# Fitting a minibinder to a krill SAM domain protein

The target was a SAM domain-containing protein from the northern krill, Meganyctiphanes norvegica. The site in question was a largely helical surface with both hydrophobic and charged side chains.

The target sequence, possibly one domain of the protein: MSSEGNTDHPTECLFDFLKGIGLHHLGDYFRVLGCTYTKDLKLLEPQELNTIQLVSRRKLEKCIEHVPMQYEAPPPESSLGEYLRWYGLQHLEGFLNTIGVFTVNDIAYLHEEDLCLLRPVPRRRLLAASKQH

The starting minibinder, 63 residues with two helices: SSEDEKMYAQAAKRYVKLRRDIAKIRAKKRSKADEKKLAELKKQLKPAQKILTKYLDKKAEQQ

Predicted starting complex, target first:
């Protein structure tokens, strides 16, 4: 595993990114939402951004405007475990198995309420790939 | 730890059973008694959810 940016998912560590732009004080807030990677900031909803102080929010939005909007899709023949690792969600495999998800195709049958125990951003990451069928 | 894994497994079994029972009631035309039972099942779901969420957060921090 590469030490540069923690390479299970090839995106910049969120905490290092925030420190680099003087927004380290937002780190705990984004952890509560389940953010791990800089790309996760693109999954935030307007209400989540609106709780941030105005100037901090504008700075954040400007600094991420060059960050790609979406996670790239994993290979189409990925196992569930490989799929979850692609999205940094490997810790969820046991839970998903307990509710009957054993393959990537099974994810398409999840409803949002099945995932309400997940923090908002991991939930959105998981569901993003189901839309890429 | 082994104790954490046992607590997770127990909470997961309870969560799945409660979700099934809730789904069965939602799938039919509901009487007043059914609405009361639905509210009670949703109340019982919350402790299992808390255990599962804490466990999943711990696992996320460890990876």
């Amino acid at each position: 595993m590469s030490s540069e940016g923690n390479t299970d998912h090839p995106t910049e560590c969120l905490f290092d990114f925030l420190k680099g732009i003087g927004l380290h004080h937002l780190g705990d807030y984004f952890r509560v939402l389940g953010c791990t990677y800089t790309k996760d900031l693109k999954l935030l909803e307007p209400q989540e951004l609106n709780t941030i102080q105005l100037v901090s929010r504008r700075k954040l939005e400007k600094c991420i405007e060059h960050v790609p909007m979406q996670y790239e899709a994993p290979p189409p023949e990925s196992s569930l475990g490989e799929y979850l690792r692609w999205y940094g969600l490997q810790h969820l495999e046991g839970f998903l198995n307990t509710i009957g998800v054993f393959t990537v195709n099974d994810i398409a049958y999840l409803h949002e309420e099945d995932l309400c125990l997940l923090r908002p951003v991991p939930r959105r990451r998981l569901l993003a790939a189901s839309k890429q069928h | 730890s082994s104790e954490d894994e046992k607590m997770y497994a127990q909470a997961a079994k309870r969560y799945v059973k409660l979700r099934r029972d809730i789904a069965k009631i939602r799938a039919k035309k509901r009487s007043k008694a059914d609405e009361k039972k639905l509210a009670e099942l949703k109340k019982q779901l919350k402790p299992a959810q808390k255990i599962l969420t804490k466990y999943l957060d711990k696992k996320a921090e460890q990876q």

All structures and outcomes here were computed, and none came from an assay. Each mutant was made from, and compared with, the best design so far, called the reference. The first reference was the starting design, which could not be placed reliably on the target.

## Helix 1 and the binder's C-terminal end

The first mutant carried A23->G in helix 1, where the alanine had no assignable contacts. In terms of binding, it was presumably on par with the reference, which stayed. Its position on the target remained uncertain.

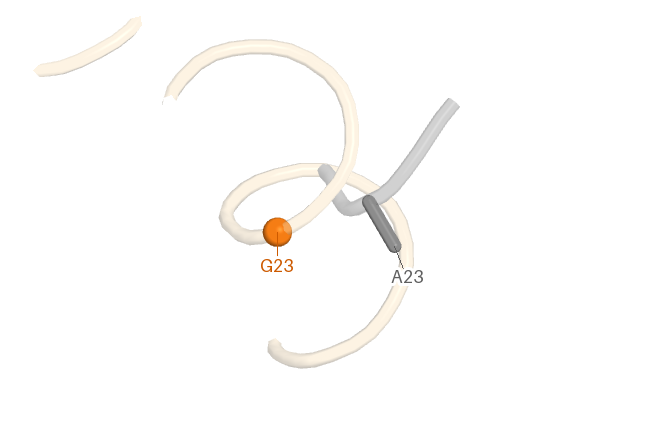
A23->G, with no target residue near enough to draw; close-ups show old side chains in gray, new ones in orange and target residues in blue. Here and below, any dashes link polar atoms that lie close in one sampled model; only those that persist from model to model count as bonds in the text.

A60->F enlarged an alanine near the end of helix 2, also without known partners. Affinity was estimated to be higher, and this mutant became the reference. A definite pose emerged, with F60 against target G34, H91, R119 and P122, suggesting that the ring supplied a useful packing surface.

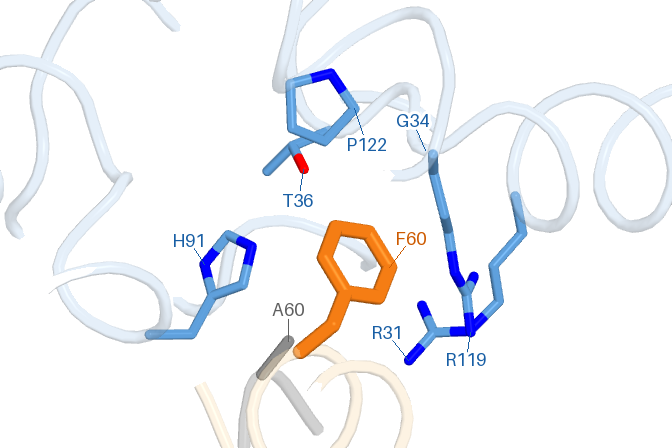
A60->F beside target G34, H91, R119 and P122.

F60->M, E61->Q and Q63->E replaced that ring and two neighbours. Binder E61 had formed salt bridges with target R31 and R119, while Q63 hydrogen-bonded to the target backbone at G88, Q90 and H91. The modelled interaction lost much of its strength, and no reliable pose remained. Lost packing or altered charges could each have been responsible.

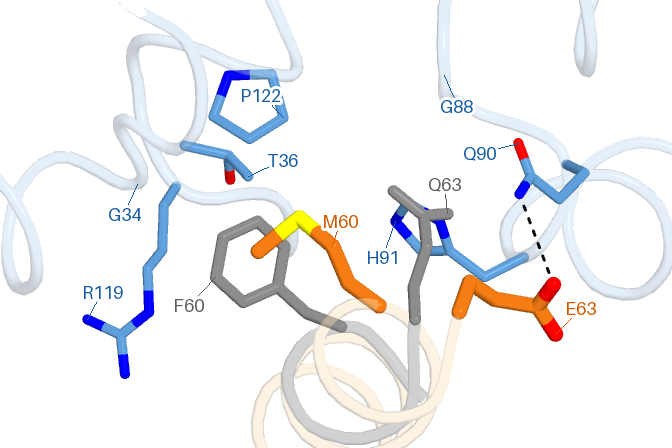
F60->M and Q63->E near target G88, Q90, H91 and R119.

Next came K43->R, D57->N and F60->G. Binder K43 had no lasting contact, D57 formed a salt bridge with target R119, and F60 lay against target H91 and its surroundings. The mutant was expected to surpass the reference in binding, and replaced it. N57 hydrogen-bonded to target R119, G60 only grazed target H91, and R43 stayed free. Binder Q63 lost its bond to target Q90, but binder Y15 now met target F95, I99 and the E113 backbone. The ring at 60 was evidently dispensable here, though no single substitution could be credited.

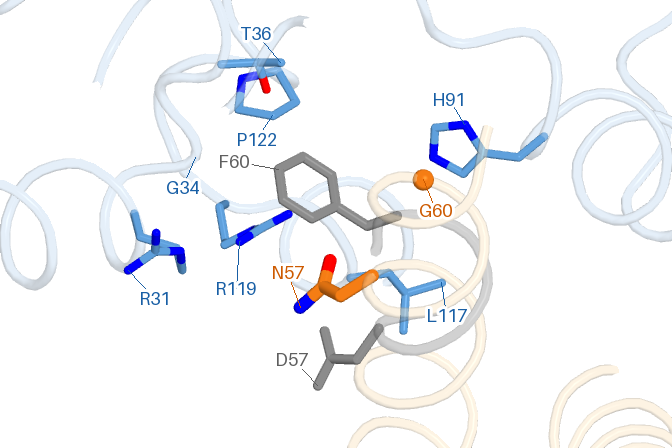
F60->G and D57->N near target H91, L117 and R119.

## The binding face of helix 2

T53->I removed a hydroxyl from a residue that hydrogen-bonded to the backbone of target L117. This was predicted to leave the binder far less able to bind, with no settled pose. Isoleucine branches like threonine, but its side chain cannot hydrogen-bond, which was the likely cost.

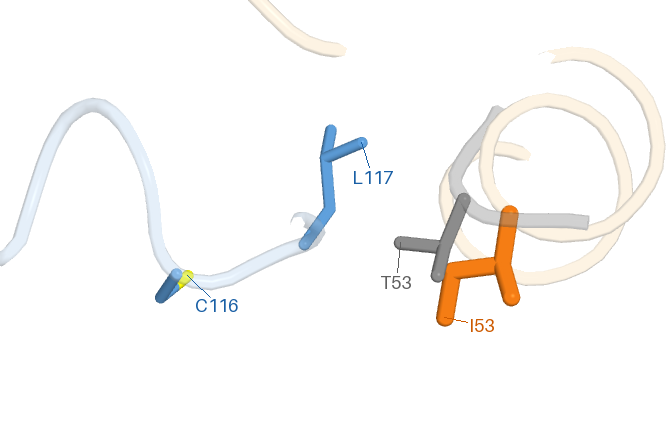
T53->I beside target C116 and L117.

L45->V shortened a side chain resting against target E113. For binding, it presumably made the design far inferior to the reference. The complex became uncertain, perhaps because valine could not reach as far, or because it favors helices less than leucine does.

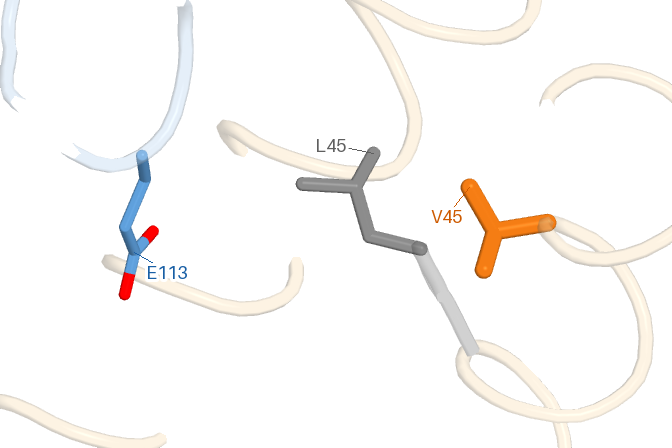
L45->V beside target E113.

L56->E put a carboxylate where leucine had touched target L92 and F95. Estimated affinity was far lower than the reference's, and no dependable pose was found. Burying a charge against these hydrophobic residues was probably too costly.

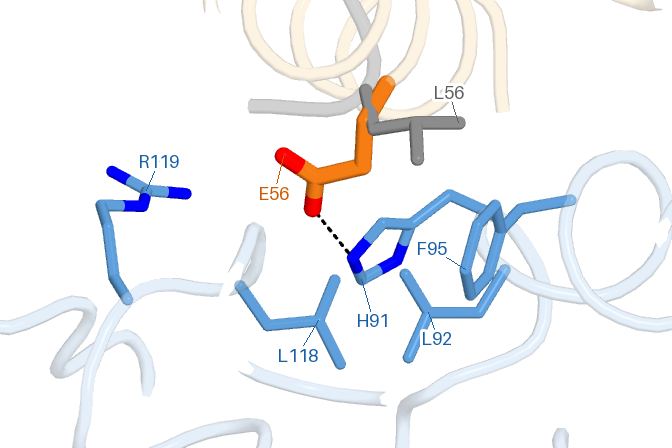
L56->E near target H91, L92 and F95.

V16->L and N57->S altered both helices, where V16 had touched target T98 and N57 had hydrogen-bonded to target R119. The computed interaction weakened greatly and lost its defined geometry. Leucine may have crowded the contact, or serine may have been too short; neither was tested alone.

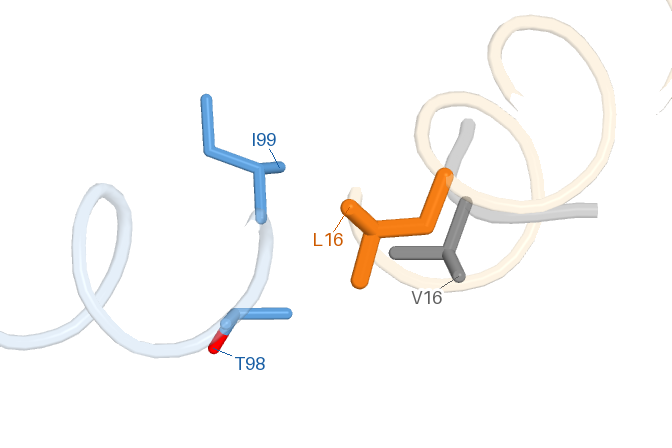
V16->L, overlaid on the reference pose, near target T98 and I99.

L52->I moved the branch point of a side chain lying against target F95 and L117. With this substitution, the mutant was expected to outdo the reference in binding, and it was carried forward. I52 kept the same partners, so the contacts did not explain the gain, though a snugger fit was plausible.

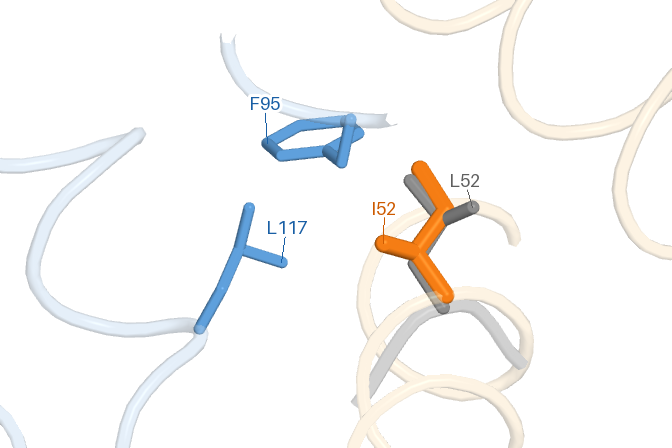
L52->I beside target F95 and L117.

## Helix 1 and the target's charged residues

Q10->R added a positive charge at a helix 1 position with no persistent target contact. The binder was predicted to be about as able to bind as before, and the reference stood. R10 found no partner either, which probably explained the tie, although binder V16 settled against target T98.

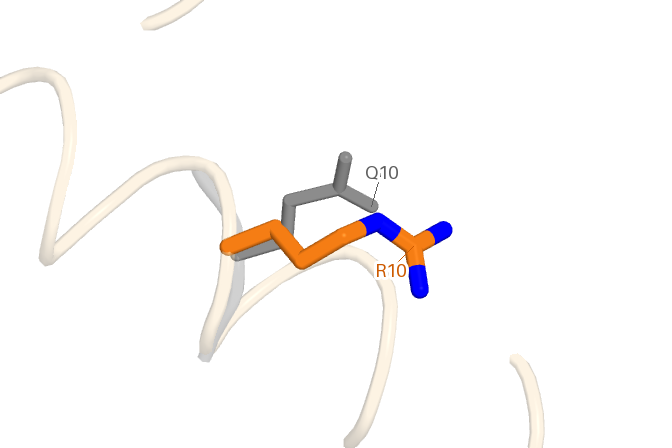
Q10->R, with no target residue close enough to show.

R26->N, Q49->Y and N57->Y changed several polar contacts together. Binder R26 had bonded to target H111 and E113, and N57 to target R119. Binder Q49 had hydrogen-bonded to the target's E113 backbone while leaning on L117. The result was presumably a much poorer binder than the reference, and it could not be placed reliably. Either the lost salt bridge to target E113 or the bulky tyrosines could have contributed.

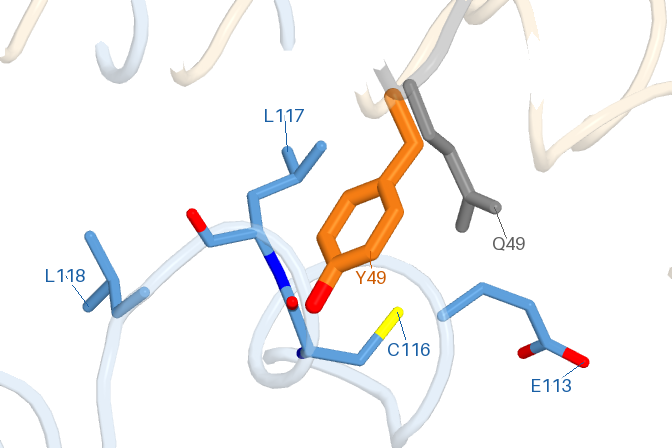
Q49->Y, overlaid on the reference pose, near target E113 and L117.

Another mutant combined V16->I, R19->Y and L56->F. Binder V16 had brushed target T98 and I99, R19 formed a salt bridge with target D114, and L56 sat against target L92 and F95. Affinity was estimated to fall far below the reference's, with no clear pose. Lost charge pairing and crowding were both possible causes.

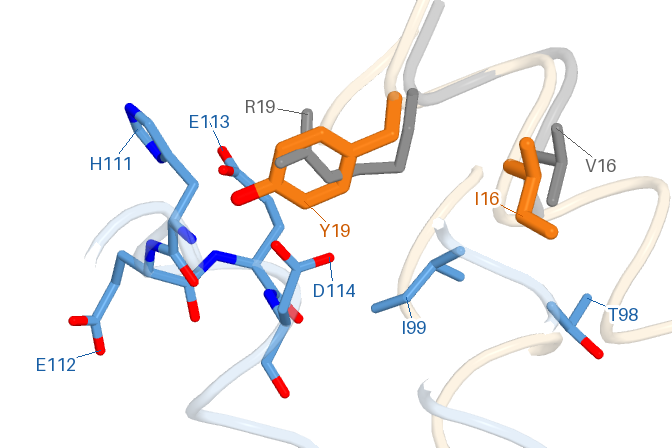
R19->Y and V16->I, overlaid on the reference pose, near target T98, I99, E113 and D114.

A23->G, K24->A and E61->D changed two residues without stable contacts and a glutamate that by now only skimmed target R119. The modelled interaction kept roughly its strength, so the reference was retained. D61 formed a salt bridge with target R119 for no net gain, perhaps because exposed charge pairs compete with water.

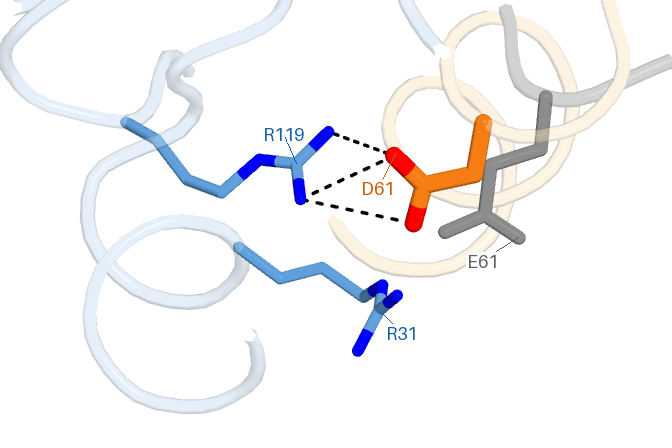
E61->D near target R31 and R119.

## The target backbone from E113 to L117

K13->I and Q49->K replaced a lysine with no regular partner and the glutamate that engaged target E113 and L117. The mutant was expected to fall far short of the reference in binding, and its placement was unresolved. Lysine may have been a poor stand-in for the amide despite the nearby acid, although K13->I could also have mattered.

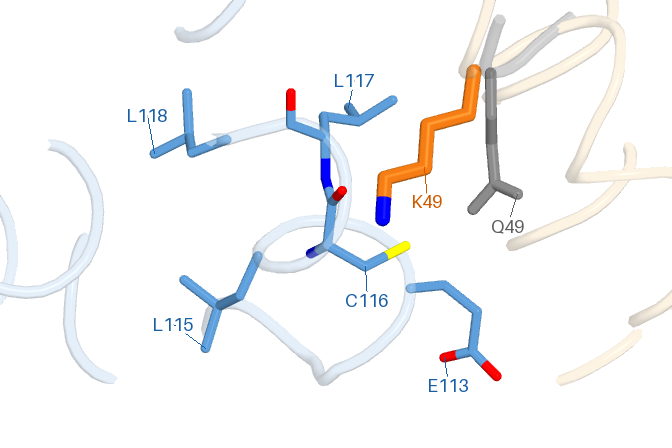
Q49->K, overlaid on the reference pose, near target E113, C116 and L117.

Q49->F changed that same backbone-bonding glutamine alone. It was predicted to leave the binder much less able to bind, without a trustworthy pose. Together with the tyrosine and lysine mutants, this suggested that glutamine's shape and hydrogen bond suited the spot.

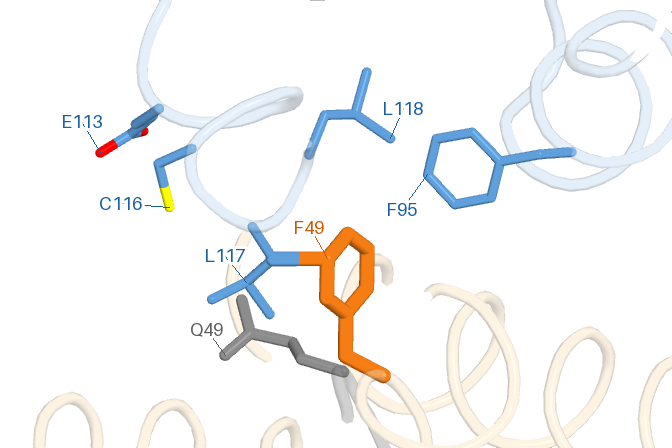
Q49->F near target F95, E113 and L117.

I22->M and T53->S replaced an isoleucine with no consistent contact and the threonine bonded to the target's L117 backbone. The pair presumably made a superior binder, which became the reference. M22 reached target E113, while S53 kept the backbone bond and also nestled against target L117. Binder R19 gained contact with target H111, and N57 lost its hydrogen bond to target R119. The added packing may have helped, but the two substitutions were not separated.

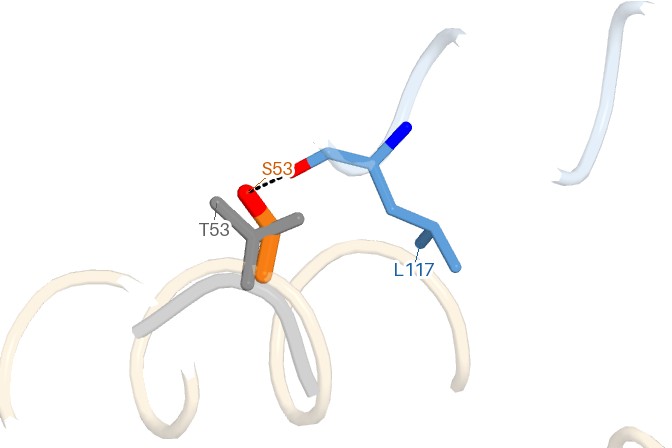
T53->S beside target L117.

S53->R put a long, charged side chain in place of the serine touching target L117. Estimated affinity was close to the reference's, so serine stayed. R53 still lay against target L117 but hydrogen-bonded to the target's C116 backbone. Threonine, serine and arginine can all donate a side-chain hydrogen bond, unlike isoleucine, so that ability seemed more important than size.

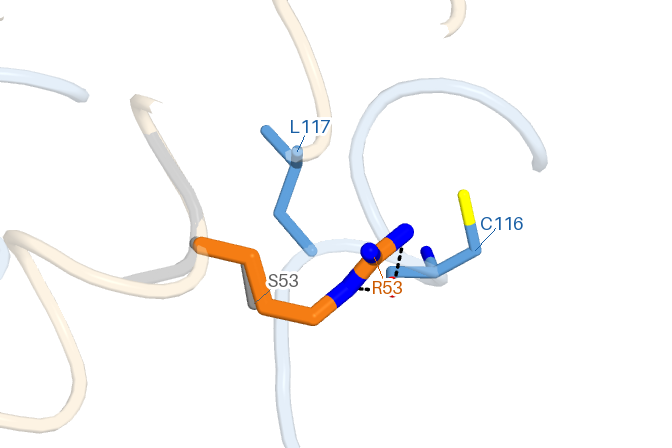
S53->R beside target C116 and L117.

## The whole interface

The best design was the mutant that introduced I22->M and T53->S, having inherited K43->R, L52->I, D57->N and, by way of phenylalanine, A60->G. It had a well-defined modelled interface and was predicted to bind far better than the start.

Its sequence: SSEDEKMYAQAAKRYVKLRRDMAKIRAKKRSKADEKKLAELKRQLKPAQKIISKYLNKKGEQQ

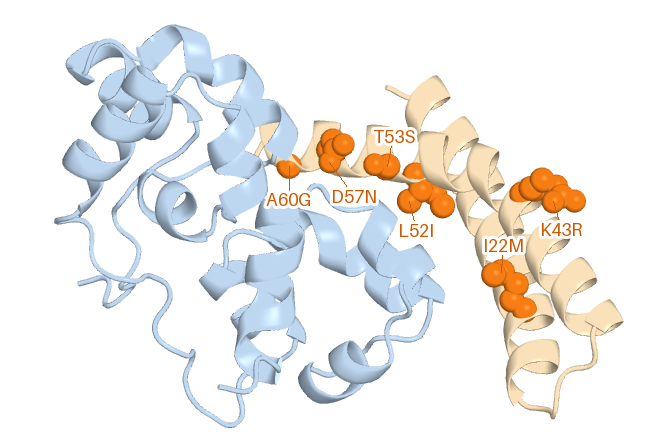
The final complex, with the target pale blue, the binder pale orange and side chains that differ from the start as orange spheres.

The predictions favored hydrophobic cover for target L92, F95, I99 and L117, supplied by aromatic Y8 and Y15 and aliphatic I52 and L56 on the binder. Beside that patch, they favored hydrogen bonds to the target backbone from Y15, Q49 and a donor at 53. Target D114 and E113 paired with binder R19 and R26, while binder M22 and L45 also rested against that glutamate. At the C-terminal end, binder N57 and E61 met target R119, and Q63 held the target backbone at G88 and H91.

The clearest things to avoid in the binder, according to the single substitutions, were a negative charge at 56, shortening L45 to valine, and nonpolar replacements at 49 or 53. The predictions also favored keeping V16, R19 and R26, though less certainly, since these were only ever changed alongside other residues.